Recognition of a PRC-barrel protein by an antibody Fv

The target was a small PRC-barrel domain containing protein. Its site was a stretch of strands and loops, bordered by helix, with many aspartates and glutamates and a few nonpolar side chains.

Target sequence: MTQNVTEDDEGKPIKHGNDKVGRVIDVEHGTAYVDPDPGITETVMSKLGWADRDEDTYPLQEASIETITDDEIRLSE

Starting Fv sequence: VH: EVQLVESGGGLVKPGGSLRLSCAASGFTFSDYFMHWVRQAPGKGLEWVSSISSYGRLIYYADSVKGRFTISRDNSGNSLFLQMNSLRVEDTAVYYCARLYIDRRNGVTYRIIDNWGQGTLVTVSS VL: QSVLTQTPSASGTPGQRVTISCSGSRSNIGETPVYWFQQFPGAAPQLLIYRNDERASGVPARFSGSKSDTSASLAISGLRSEDEAHYYCAAKQQGSDRWVFGGGTKVTVL

All structures here, and all gains, losses and ties in binding, were computed rather than measured. Numbering is sequential along each chain. Binder residues carry the prefix VH or VL, and unprefixed residues belong to the target. Each design was made from the best so far, called the reference, and compared with it.

The first design carried VH R103K in CDR-H3, which was predicted to be detrimental to binding. The arginine had formed salt bridges with D26 and E28 and a hydrogen bond to Y33. Lysine kept the charge, but the variant could not be placed reliably, so the cause remained uncertain.

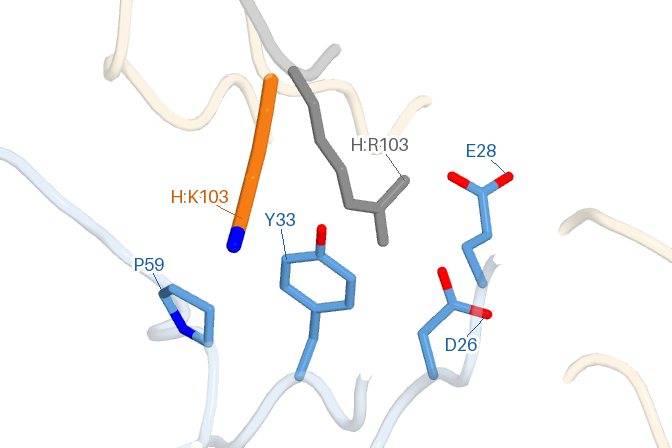
VH R103K laid onto the earlier pose, with the old side chain gray, the new one orange and target D26, E28, Y33 and P59 blue. These views use one predicted model apiece and draw its polar contacts as dashes; the text counts only contacts that most of the models share.

With VH S52I introduced in CDR-H2, the predicted affinity fell. The serine had lain against E10 and hydrogen-bonded to it. No dependable complex emerged, but isoleucine is bulkier and lacks a hydroxyl, and so plausibly suited the carboxylate less well.

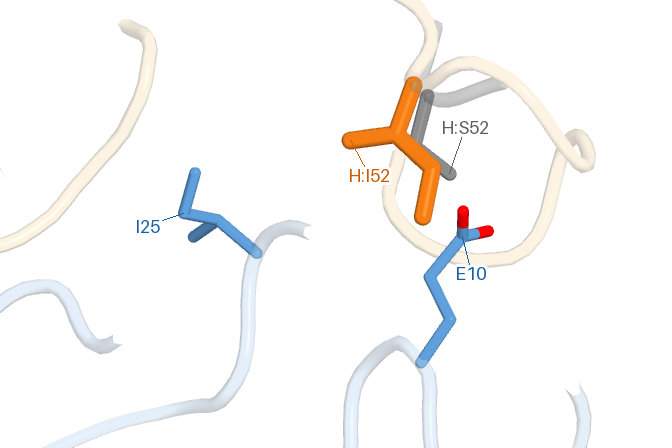
VH S52I laid onto the earlier pose, beside target E10 and I25.

Following VH R56N and VL G95Y, the target was predicted to be bound worse than by the reference. Asparagine removed the charge that had paired with D8, while tyrosine added a ring where CDR-L3 had skimmed D35 through P38. The binding geometry was unresolved, and either mutation could have been responsible.

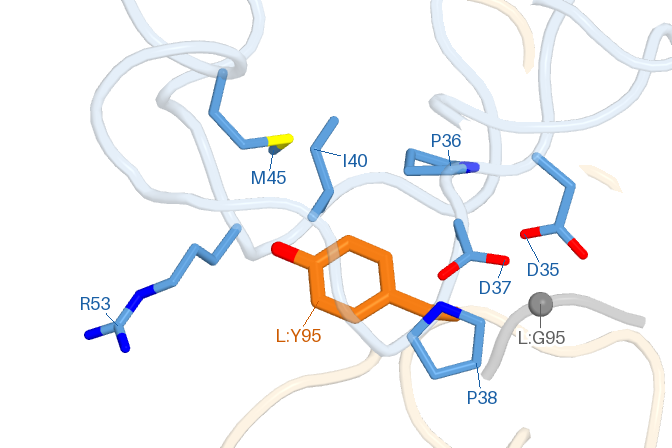
VL G95Y with target D35 through P38, I40, M45 and R53.

The VH R110K variant was expected to bind more weakly than the reference. This CDR-H3 arginine had paired with D35 and rested on D56 and T57. The lysine design had no trustworthy pose, though the result suggested that the broad guanidinium group offered something beyond charge.

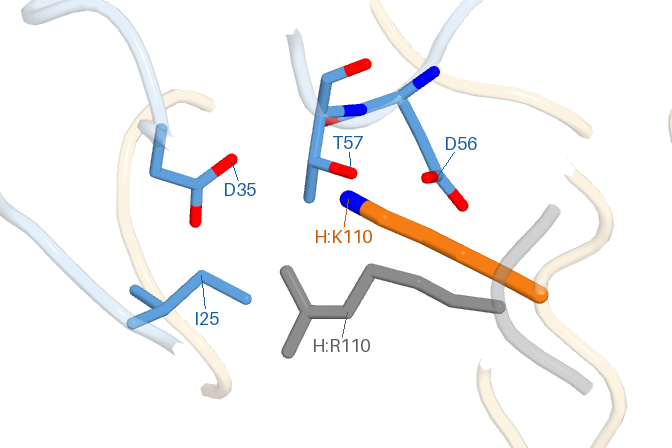
VH R110K laid onto the earlier pose, near target I25, D35, D56 and T57.

After VH S53K, VH V107G and VL Q94R, modelled binding improved. VH K53 made a salt bridge with D26, which serine had only grazed. VL R94 kept the glutamine's contact with P38 and added packing on P36, a salt bridge with D35 and hydrogen bonds to the backbone of E55 and D56. VH G107 largely gave up the valine's contact with E55, and VH S52 and VH Y54 lost contacts with E10. Added positive charge probably suited the acidic surface, although no mutation was tested alone. This design became the reference.

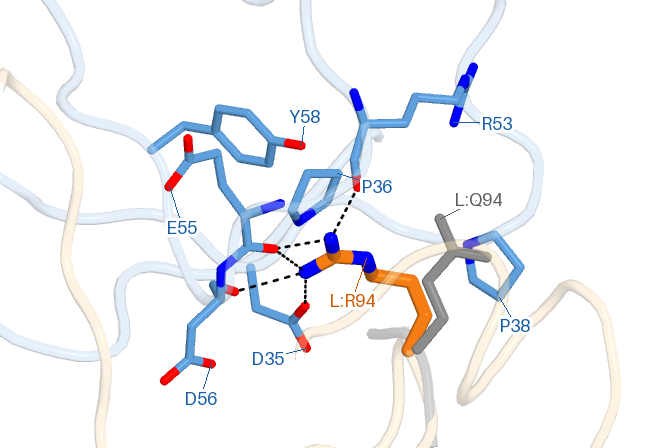
VL Q94R among target D35, P36, P38, E55 and D56.

For VH I101M, the computed binding was about unaltered. Methionine packed against D26, which isoleucine had scarcely reached, but a nonpolar contact with an acid apparently added little. The reference was retained.

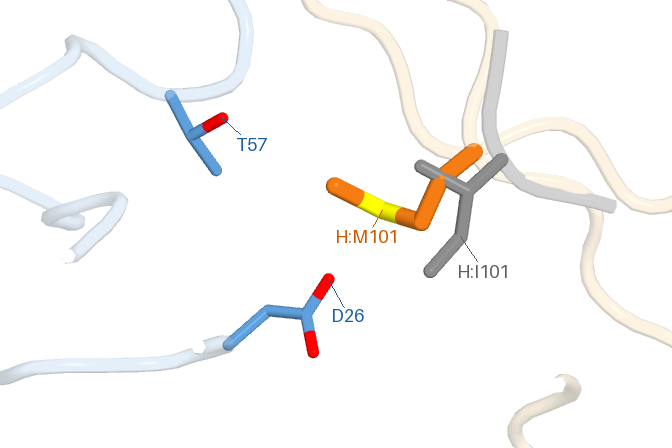
VH I101M beside target D26 and T57.

The combination of VH K53D, VL P33Y and VL G95V was predicted to be strongly detrimental. Aspartate put a like charge in place of the partner of D26. Tyrosine replaced a proline resting on E55 and D56, and valine replaced a glycine whose backbone bonded to D35. Repulsion and crowding were both plausible, but there was no reliable structure to distinguish them.

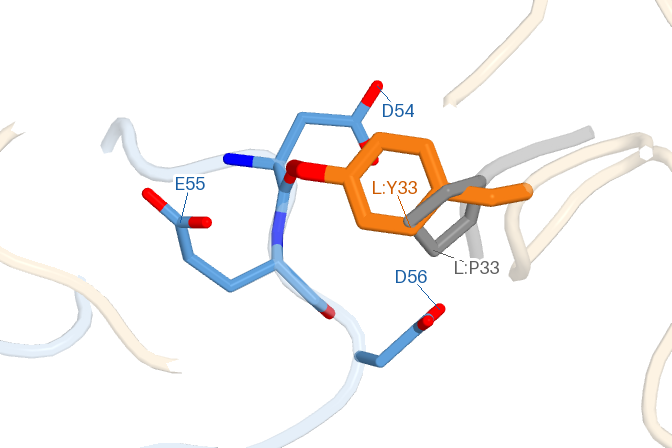
VL P33Y beside target D54, E55 and D56.

With VH Y109V introduced in CDR-H3, the predicted affinity rose. Tyrosine had packed against E55 and hydrogen-bonded to it, whereas valine lay against D56, on which VH R110 and VL P33 ceased to pack. The compact side chain may have fitted this target loop better, although the contacts alone did not explain the gain. The mutation was carried forward.

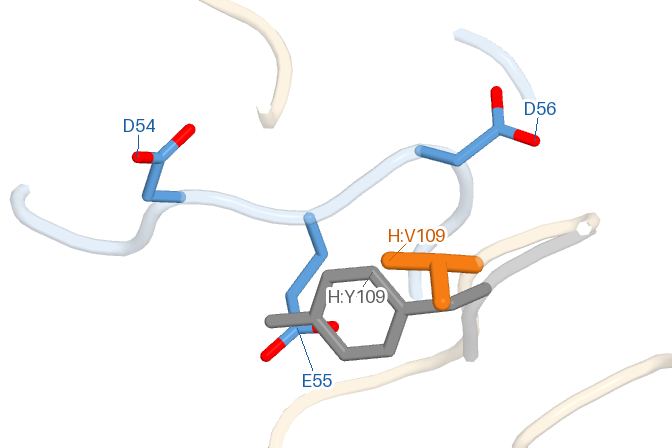
VH Y109V beside target D54, E55 and D56.

Following VH R110Q and VL P33L, the target was modelled as less well bound than by the reference. Glutamine preserved the backbone hydrogen bond to D56 but not the arginine's salt bridge, and VL K92 also lost its bridge to that residue. Leucine extended the proline's packing from D54 and E55 to D56, and new hydrogen bonds appeared elsewhere. The lost charge pairing probably outweighed these additions, though the two mutations were not separated.

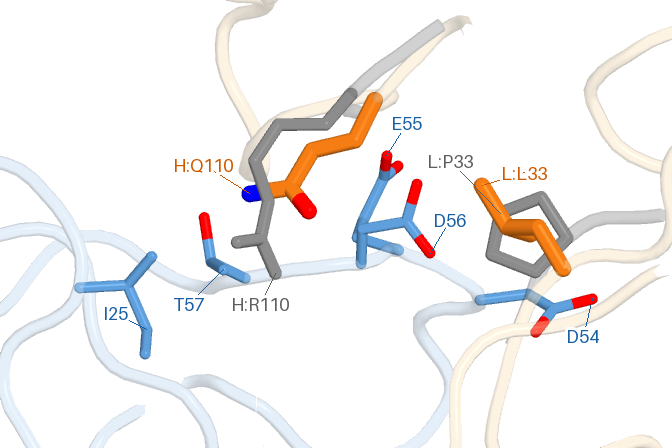
VL P33L and VH R110Q with target I25 and D54 through T57.

The design with VH R103P and VH N105D was expected to bind far more weakly than the reference. Proline removed the salt bridges to D26 and E28 and could have distorted CDR-H3. Aspartate brought negative charge toward an acidic target, at a position that had only brushed R53 and P59. Without a credible pose, the blame could not be divided.

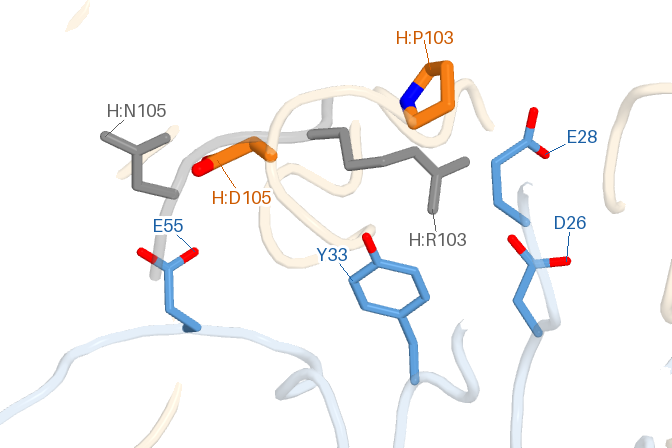
VH R103P and VH N105D laid onto the earlier pose, with target D26, E28, Y33 and E55.

After VH I101L and VH T108A, predicted binding improved. Leucine packed against D26, Y33 and T57, where isoleucine had made only glancing contact with D26. Alanine gave up the threonine's side-chain hydrogen bond to T57, but kept the packing on Y33 and the backbone bonds with D56 and T57, and added one to E55. VH R110 gained bonds to D35 and T57, while VL K67, VL K92 and VL R94 lost salt bridges. The pair seemed to seat CDR-H3 more snugly, and both mutations entered the reference.

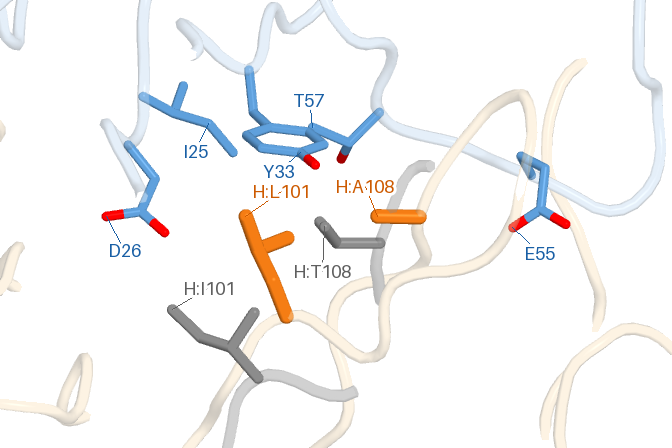
VH I101L and VH T108A with target I25, D26, Y33, E55 and T57.

Computed binding for VH F33W with VH R103K was essentially unaltered. Tryptophan kept the phenylalanine's packing on I25 and traded contact with D26 for a hydrogen bond to the I25 backbone. Lysine preserved the bridges to D26 and E28, although VH K53 lost its own to E28. The earlier cost of VH R103K therefore appeared to depend on its surroundings. Neither mutation was kept.

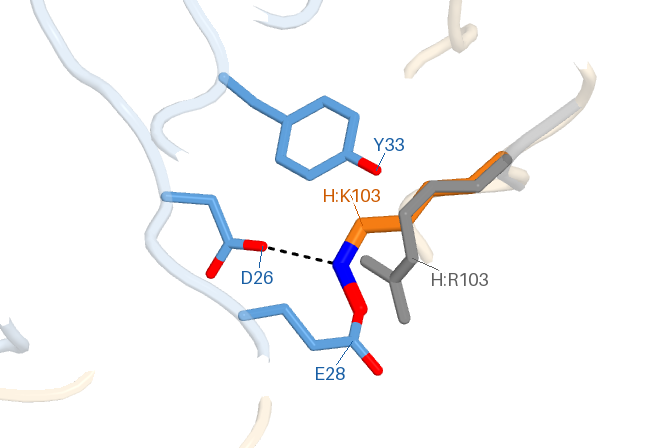
VH R103K facing target D26, E28 and Y33.

For binding to the target, VL G95P was predicted to be detrimental. Glycine had made backbone hydrogen bonds with D35 and P36, whereas proline simply leaned on P38. Proline has no amide hydrogen and restricts the backbone, which probably explained the loss. Renewed CDR-H2 contacts with E10 did not make up for it.

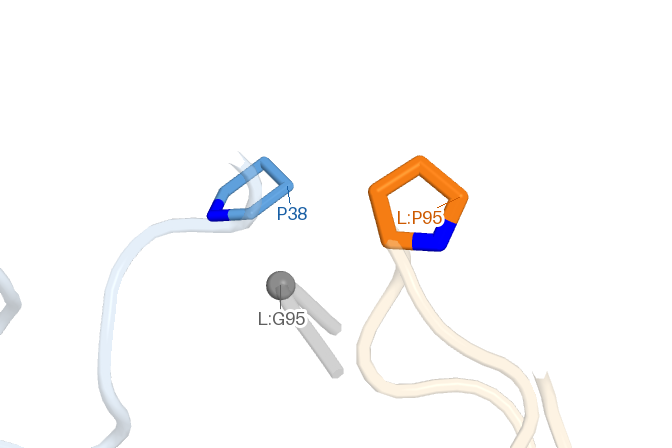
VL G95P near target P38, with the old binder laid onto the new pose.

With VH R56K introduced, the predicted affinity held steady. Lysine retained the salt bridge with D8 and the packing on E10, and added a hydrogen bond to the D8 backbone. Either long cation seemed adequate here, and the reference stood.

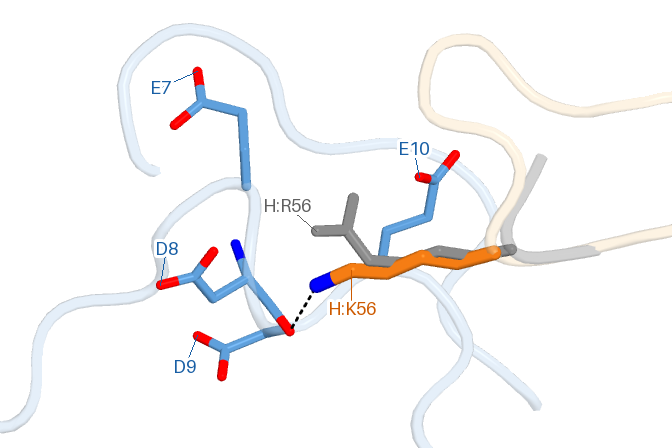
VH R56K beside target E7, D8, D9 and E10.

Following VH R56K and VH R103K together, the target was predicted to be bound about as well as by the reference. VH K103 again paired with D26 and E28. VH K56 stayed against E10 but exchanged the D8 salt bridge for a bond to that residue's backbone. Conserving both charges appeared sufficient, and the reference was unchanged.

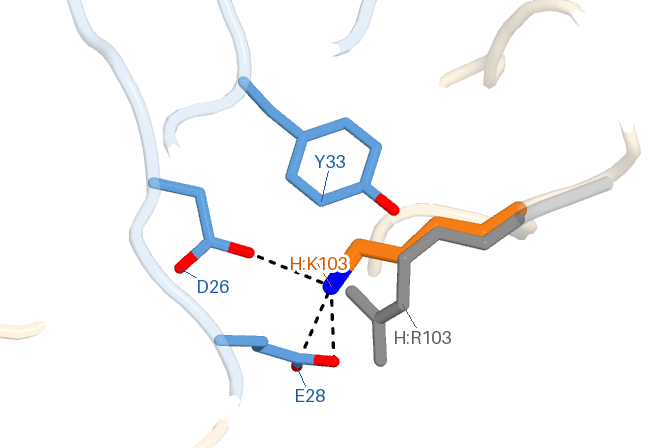
VH R103K with target D26, E28 and Y33.

The design combining VH R56K, VL G95P and VL D97Q was expected to bind far more weakly than the reference. Proline again forfeited the backbone bonds to D35 and P36, and VH K56 hydrogen-bonded to D8 and E10 without the salt bridge. VL Q97 reached D35, where aspartate had made no steady contact, but VH L101 and VH R110 lost contacts with T57. Proline probably contributed, given its effect alone, but the further decline could not be assigned to one mutation.

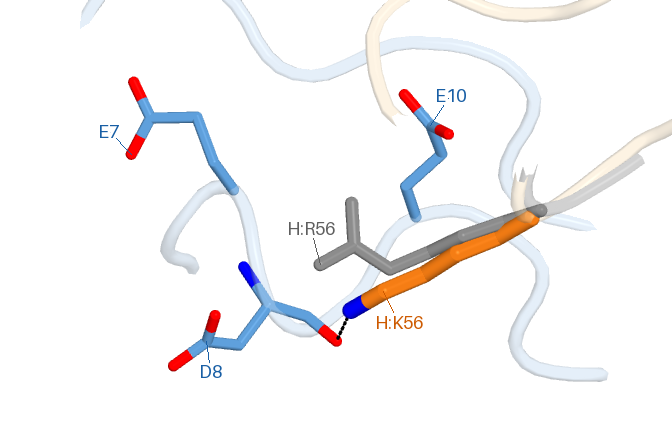
VH R56K near target E7, D8 and E10.

The best design overall was the reference that carried VH S53K, VH I101L, VH V107G, VH T108A, VH Y109V and VL Q94R. It was predicted to bind far better than the starting Fv, and its interface was modelled with confidence.

Final Fv sequence: VH: EVQLVESGGGLVKPGGSLRLSCAASGFTFSDYFMHWVRQAPGKGLEWVSSISKYGRLIYYADSVKGRFTISRDNSGNSLFLQMNSLRVEDTAVYYCARLYLDRRNGGAVRIIDNWGQGTLVTVSS VL: QSVLTQTPSASGTPGQRVTISCSGSRSNIGETPVYWFQQFPGAAPQLLIYRNDERASGVPARFSGSKSDTSASLAISGLRSEDEAHYYCAAKQRGSDRWVFGGGTKVTVL

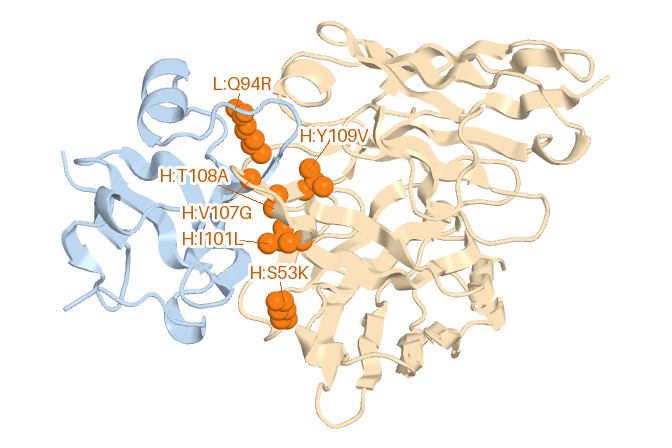
The final complex, with the target pale blue, the binder pale orange and the side chains that differ from the start as orange spheres.

The predictions favored a binder that met the target's acids with long, positively charged side chains: VH 53 and VH 103 at D26 and E28, VH 56 at D8, and VH 110 at D35 and D56. Arginine was preferred at VH 110 and was the safer choice at VH 103, while lysine also served at VH 56. Among these charges, the favored CDR-H3 had leucine at VH 101 against Y33 and T57, and compact residues at VH 107 to 109 along E55 through T57, although only the valine was tested alone. A small hydrogen-bonding residue suited VH 52. In CDR-L3, arginine at VL 94 lay on P36 and P38, beside a glycine at VL 95 whose backbone was free to bond. The predictions argued against neutralizing the interface cations, adding acids, placing a bulky nonpolar group at VH 52, or replacing that glycine.